User: The target is a DUF3577 domain-containing protein from Gammaproteobacteria.

Target sequence: MTTQTSTQYFNLHTTGIGYLNGIRQVQPKKGEPFWACRVAALTGSADKPEYRYFDMNIVGDETAKLVQRCQDAVEANKKVLISFVMSDLWVDTFTYSTNTQHHKKGDTGVALKGRLIRIKSIKIDGELRYQETRKDESA

Starting minibinder: GRFHLSSAEARRLYARAERAYNRLQDILRNARLSPRRRQQARDLLFNAEMARWNLEQIDRYGRGIDARGVRRQLRRLFRQVAQWRREQRRRQQQ

Computed backbone of the complex, before any changes:
């Protein structure tokens, strides 16, 4: 007797490690506020690391709470390294609303965006502070 | 107000972060540093770059972002950079 099934989603996932920053609550013009962050994802070699910068909308109360617990460390400019899963990667364009040294009002900006759906671990200045508890059920 | 950065404040903070970045980059290129001091400078350089990037995002969202945490982080960053540079100047004066 099935009353309701959960919605199935396709898994367009990107996994990696990166430095967490830019933890903020965003109030859109329409809708409820949401938590967002930025991740400088590590790429290249460990000897000469390179970064890819992602703006992430945080999905799920537990993920948002984990990120918010990092706020003091991020504000202290500590290195907050997360192992993460991001979904749905997309490119967003926007129009700058003010002048900066690199952009004029009206210029088009580009952001790499995704949904932060899972944090697998958190290290702060090299110290492990959170590790996801694995379930051993196979997909 | 207390939750928002004005355009003037954001520009001022961005310029300050850019100066910090440039100064640290010059030191990393030109100074003899111990491995510990070099890593500290790299960490500060990274944080200055993140500050510029985060300030561009605040421009993007306008008044929709809680800016109190960003102000605290930036103020702390600039103190850390100033403290590090004072110690570097002291070490260079043998």
């Amino acid at each position: 007797m099935t009353t309701q099934t959960s919605t199935q989603y396709f898994n367009l996932h990107t996994t990696g490690i990166g430095y967490l920053n830019g933890i903020r609550q965003v109030q859109p013009k329409k809708g409820e506020p949401f938590w967002a962050c930025r991740v400088a994802a590590l790429t290249g070699s460990a000897d000469k690391p390179e970064y890819r910068y992602f703006d992430m909308n945080i999905v799920g109360d537990e993920t948002a709470k984990l990120v918010q617990r990092c706020q003091d460390a991020v504000e202290a400019n500590k290195k907050v390294l997360i192992s993460f899963v991001m979904s749905d990667l997309w490119v967003d364009t926007f129009t700058y609303s003010t002048n900066t040294q690199h952009h004029k009002k009206g210029d088009t900006g580009v952001a790499l965006k995704g949904r932060l759906i899972r944090i697998k671990s958190i290290k702060i200045d090299g110290e492990l502070r959170y590790q996801e508890t694995r379930k051993d059920e196979s997909a | 107000g207390r939750f928002h950065l004005s355009s003037a404040e954001a520009r001022r903070l961005y310029a300050r972060a850019e100066r910090a970045y440039n100064r640290l980059q010059d030191i990393l290129r030109n100074a003899r540093l111990s491995p510990r001091r070099r890593q500290q400078a790299r960490d500060l350089l990274f944080n200055a770059e993140m500050a510029r990037w985060n300030l561009e995002q605040i421009d993007r969202y306008g008044r929709g972002i809680d800016a109190r945490g960003v102000r605290r982080q930036l103020r702390r960053l600039f103190r850390q950079v100033a403290q590090w540079r004072r110690e570097q100047r002291r070490r260079q004066q043998q």

Model: All structures and binding effects discussed here are computed, not measured.

User: The first trial makes Y14H and Q73N in the binder. Y14 grazes target H102, while Q73 hydrogen-bonds to target N21, N77 and the V74 backbone. What happens to affinity?

Model: Predicted affinity falls sharply, and no reliable bound structure emerges. Asparagine may be too short to reach glutamine's partners, though Y14H could share the blame.

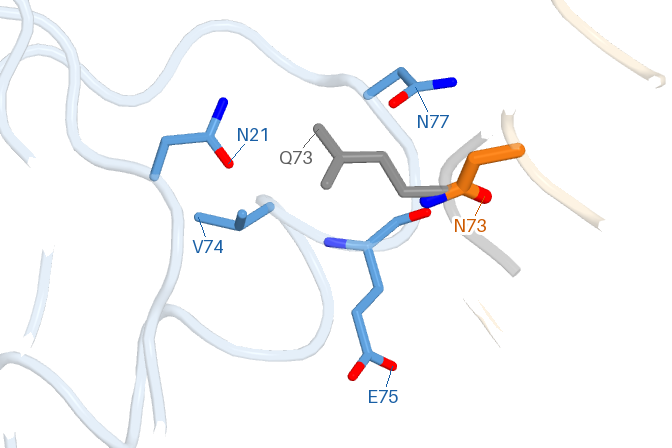
Q73N is shown with the old side chain in gray, the new in orange, and target N21, V74, E75 and N77 in blue. Dashes in these pictures mark polar contacts in a single prediction; the text counts only contacts that most of the models share.

User: Back on the starting binder, classify the effect of Y14W, F46Y and R52A. F46 rests against target Y19, A40 and Y51; Y14 and R52 skim target H102.

Model: Greatly decreased binding is predicted. W14 meets target T100, but Y46 loses target Y19 and A52 has no lasting contact. Binder W53 also parts from target Y53 and F54. The added hydroxyl may fit poorly and shift the helix, though its effect isn't isolated.

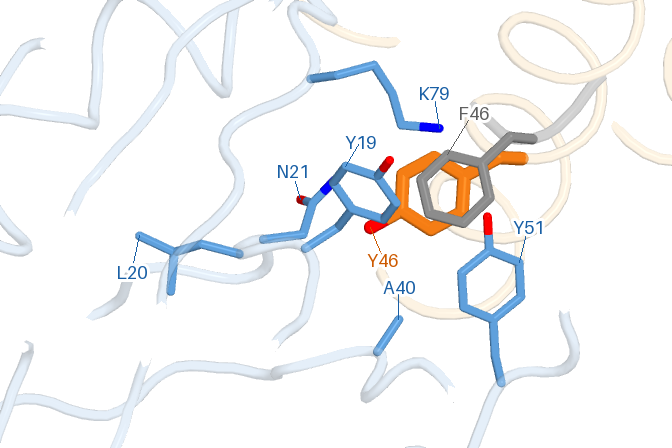
F46Y is shown beside target Y19, A40 and Y51.

User: Binder Q57, in helix 2, lies against target R38. How would you describe the impact of Q57E?

Model: Positive, according to the predictions. Glutamate keeps that packing and adds a salt bridge to R38, which probably outweighs repulsion from nearby target D55. This becomes the best design so far.

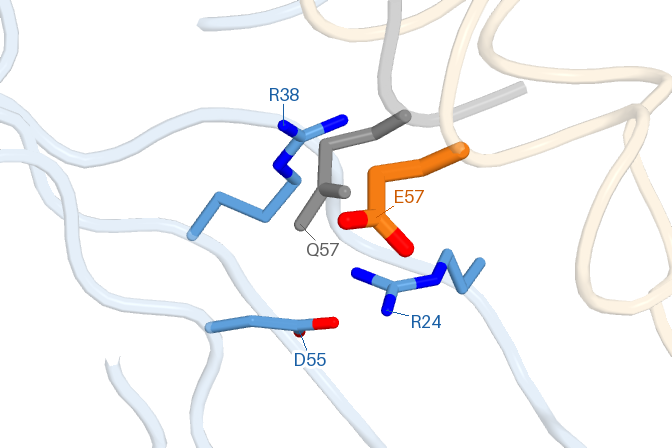
Q57E is shown among target R24, R38 and D55.

User: With Q57E kept, what happens to affinity when F3I and F46V are introduced? Binder F3 has no stable contact, and F46 touches target Y19, A40, Y51 and K79.

Model: Computed affinity drops steeply. I3 stays unengaged, and V46 retains only Y51 of those partners. Valine is probably too small to cover this largely aromatic patch.

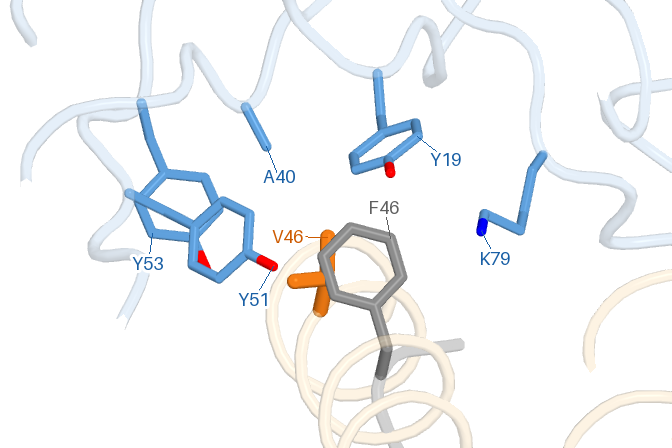
F46V is shown with target Y19, A40, Y51 and K79.

User: Classify the effect of E57K, which reverses the binder charge paired with target R38.

Model: Essentially unchanged, as modelled. Lysine sits near the like-charged R38 but forms a salt bridge with target D55, so either charge can apparently find a partner here. E57 stays.

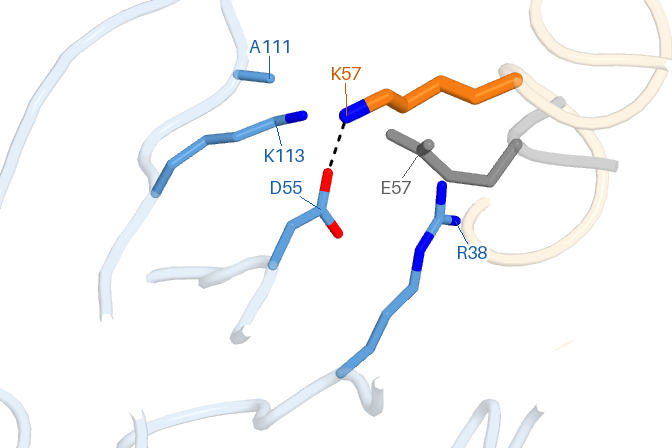
E57K is shown near target R38, D55 and K113.

User: What is the impact of R2M, R60M and Y61M? Binder R2, in a loop, has no steady partner; R60 leans on target F94, and Y61 hydrogen-bonds to target D55 and K113.

Model: Positive for predicted binding. M2 lies along target Q25, V26 and Q27, M60 keeps F94, and M61 gives up the hydrogen bonds and just brushes target V26. The new loop packing plausibly outweighs that loss, but no mutation can be credited alone. All three join the best design so far.

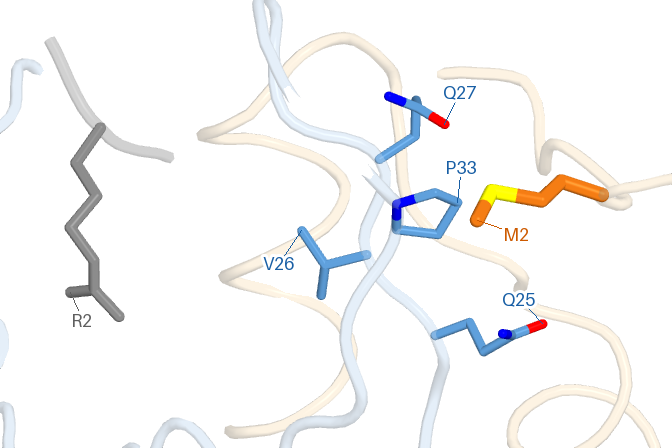
R2M is shown by target Q25, V26, Q27 and P33, with the old binder laid onto the new pose.

User: Binder N54, in helix 2, hydrogen-bonds to target N21. What happens to affinity with N54Y?

Model: It is predicted to fall a long way. Tyrosine contacts target G22 and R38 but loses the N21 bond, and binder W53 loses its backbone hydrogen bond with R38. The ring seems too bulky for a site suited to a small amide.

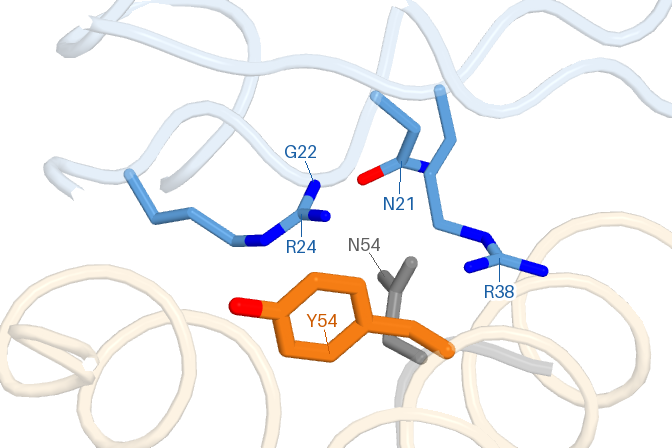
N54Y is shown with target N21, G22 and R38.

User: Classify the effect of R11K and G69A. R11, in binder helix 1, touches target T98; G69, in helix 3, hardly reaches target Q71 and E75.

Model: Decreased, by prediction. K11 keeps T98 and A69 settles against E75, so the contacts don't explain the loss.

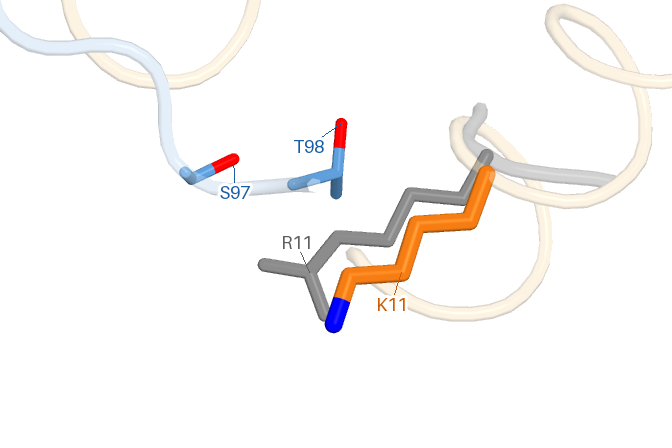
R11K is shown beside target S97 and T98.

User: How would you describe M2S, W53Q and Q73N together? Binder M2 lines target Q25 to Q27, and W53 covers target R38, V39, Y53 and F54. Q73 bonds to target N21, V74 and N77.

Model: Strongly negative, in the predictions, with no dependable placement of the binder. Shrinking all three side chains probably weakens several anchors at once.

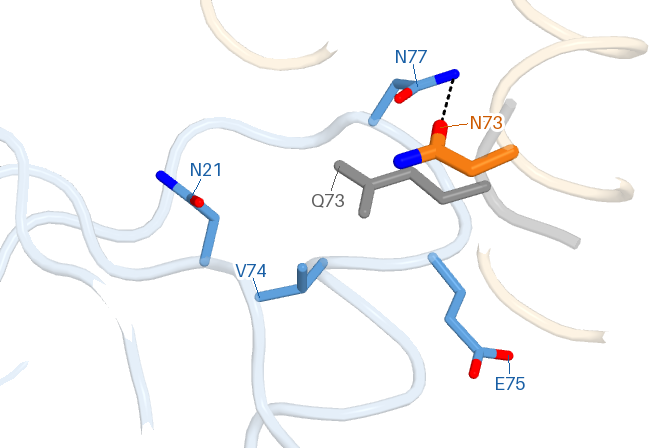
Q73N is shown amid target N21, V74, E75 and N77.

User: What happens to affinity with D43E, E57Y and Q73Y? Binder D43 and E57 form salt bridges with target K79 and R24 respectively, and Q73 holds its hydrogen-bond network.

Model: Expected affinity plunges, and the bound arrangement is too uncertain to read. Lost charge at position 57 or a bulky ring at 73 could be responsible, but neither is separated from D43E.

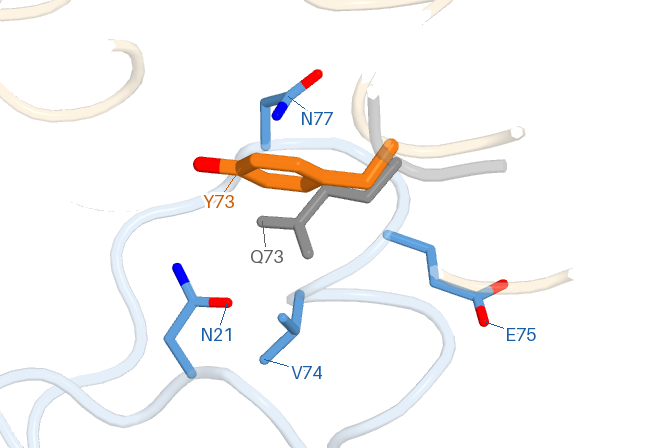
Q73Y is shown with target N21, V74, E75 and N77.

User: Binder R52, in helix 2, hydrogen-bonds to target H102. Classify the effect of R52K.

Model: Predicted binding is about unchanged. Lysine only grazes H102, suggesting that the bond contributes little. R52 stays.

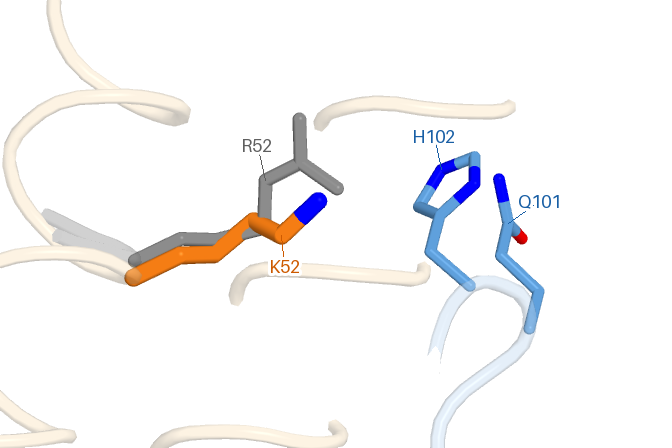
R52K is shown near target Q101 and H102.

User: What impact do E49Q and E56D have? These helix 2 residues lightly touch target Y53 and Y96, respectively.

Model: Negligible, the predictions suggest. Both contacts stay faint, and D56 also brushes target H103. Such marginal positions seem to tolerate conservative mutations; neither is kept.

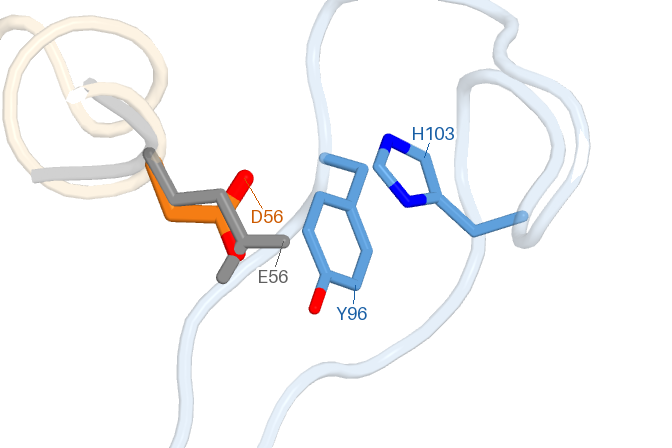
E56D is shown beside target Y96 and H103.

User: Binder M60 rests on target F94, and binder L77, in helix 3, on target N77. What happens to affinity with M60S and L77Y?

Model: Modelled affinity holds steady. Y77 keeps its contact while S60 nearly loses F94, so that packing may matter little, or be offset as binder F46 regains target K79. Neither mutation is carried forward.

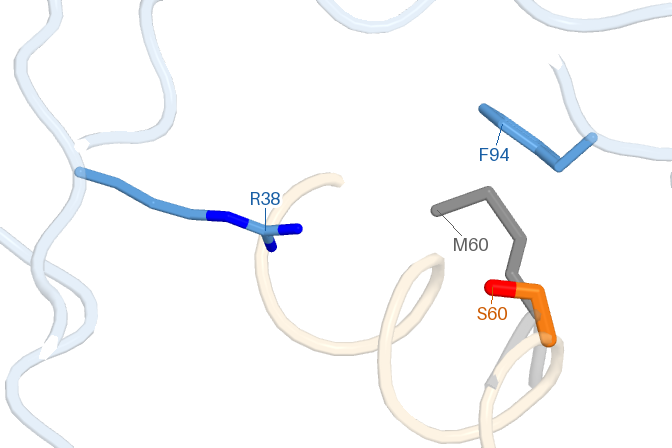
M60S is shown with target R38 and F94.

User: Classify the effect of M60R and G64Q. M60 contacts target F94, while G64, in a binder loop, pairs backbone to backbone with target Q27.

Model: Increased, as computed. Q64 keeps the pairing and adds a hydrogen bond to the Q27 backbone. The restored R60 touches F94, though near the like-charged target R38. A better secured loop may explain the gain, but the mutations aren't separated. Both enter the best design so far.

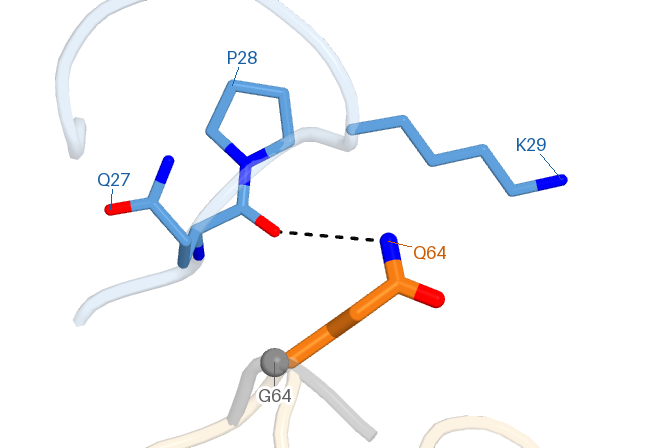
G64Q is shown alongside target Q27, P28 and K29.

User: How would you describe the impact of F46M and Q73R? Binder F46 covers target Y19, A40 and Y51; Q73 bonds to target N21, V74 and N77 and presses against V74 and E75.

Model: Negative, going by the predictions. M46 reaches the same patch and R73 keeps the same bonding partners, but the V74 packing and the backbone bond with N77 disappear. Binder N47 also loses target N77. The flexible replacements probably fit less closely.

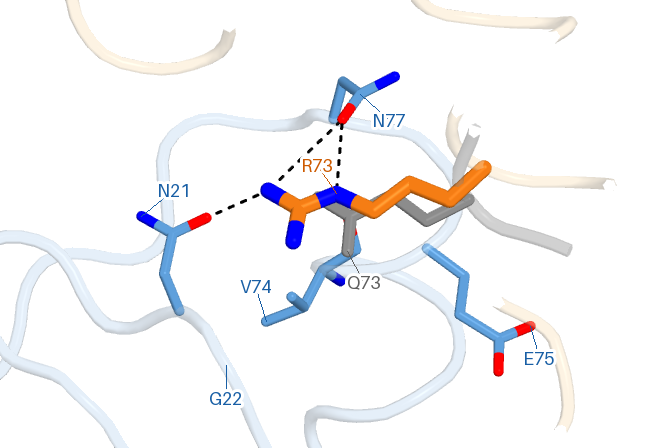
Q73R is shown among target N21, V74, E75 and N77.

User: What happens to affinity with R52M and Q64R? Binder R52 bonds to target H102, and Q64 to the target Q27 backbone.

Model: Predicted affinity stays about level. M52 merely skims H102, and R64 keeps only the backbone pairing while approaching the positive target K29. New contacts from binder E49 to target Y53 and binder E56 to target Y96 may compensate, or glutamine's extra bond may be dispensable. Neither mutation is kept.

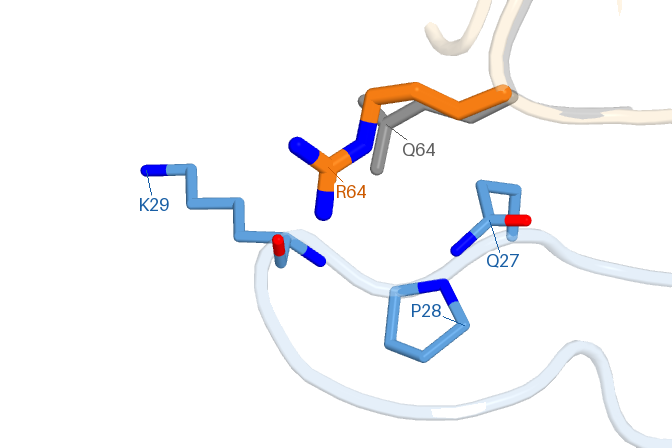
Q64R is shown by target Q27, P28 and K29.

User: Classify the effect of R52P, again replacing the binder arginine bonded to target H102.

Model: Decreased binding is expected. P52 makes no lasting target contact. Since the lysine and methionine variants lose the same bond without evident cost, the likelier cause is proline distorting helix 2 next to binder W53.

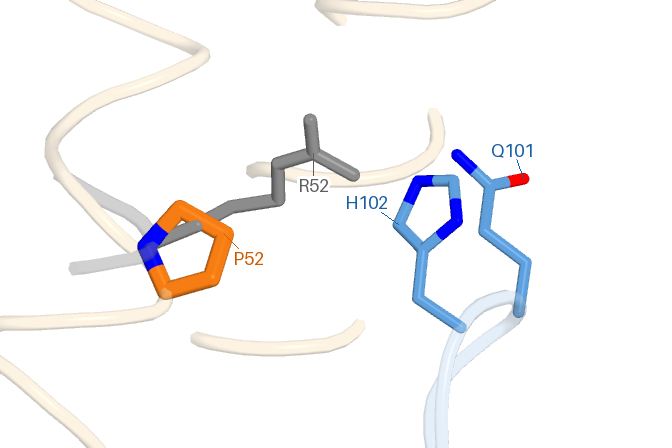
R52P is shown near target Q101 and H102.

User: What is the impact of Y14M, N22Y and E49W? In binder helix 1, Y14 touches target T100 and N22 hydrogen-bonds to target Q101; in helix 2, E49 grazes target Y53.

Model: Negligible, as predicted. Y22 and W49 hydrogen-bond to target H102 and Y53 respectively and add packing, while M14 only brushes target T98 and binder W53 loses target V39. Gains and losses may cancel, and the best design so far stands.

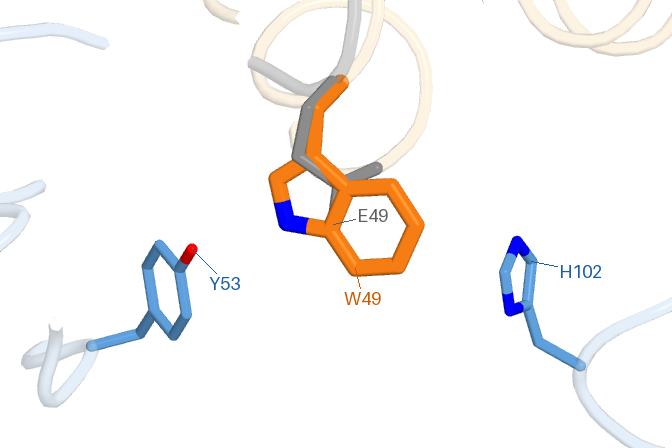
E49W is shown with target Y53 and H102.

User: Which design ranks best overall?

Model: The one carrying R2M, Q57E, Y61M and G64Q. It is predicted to bind far better than the start, with a confidently modelled interface.

Its sequence: GMFHLSSAEARRLYARAERAYNRLQDILRNARLSPRRRQQARDLLFNAEMARWNLEEIDRMGRQIDARGVRRQLRRLFRQVAQWRREQRRRQQQ

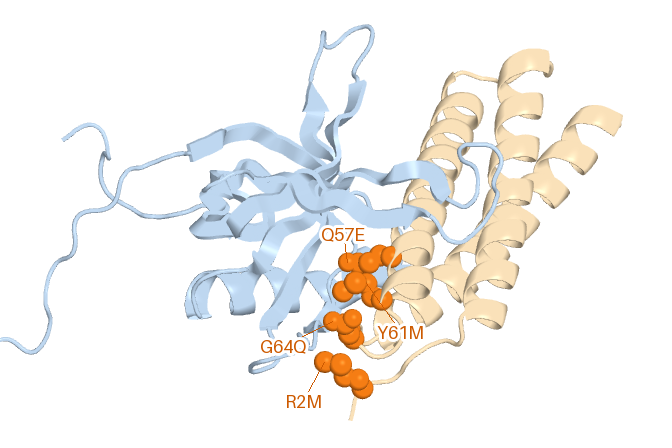
The whole complex shows the target in pale blue and the binder in pale orange, with side chains that differ from the start as orange spheres.

User: What does this target want from a binder?

Model: The predictions favor a hydrophobic face on helix 2, with F46 on target Y19, A40 and Y51, M50 on target N21 and Y53, and W53 on target R38, Y53 and F54. Beside it they favor amides of particular lengths: binder N54 for target N21, and binder Q73 for target N21, V74 and N77. The evidence for F46, W53 and Q73 comes from combined mutations, and for M50 from contacts alone.

They also favor a charge of either sign at binder position 57, and loops that follow target Q25 to Q27 through methionine packing at position 2 and backbone hydrogen bonding at 64. Binder positions 49, 52, 56 and 60 appear more tolerant. The changes to avoid, as predicted, are a bulky ring at 54, proline within helix 2, and replacing F46 or Q73, since every variant that does so ranks lower.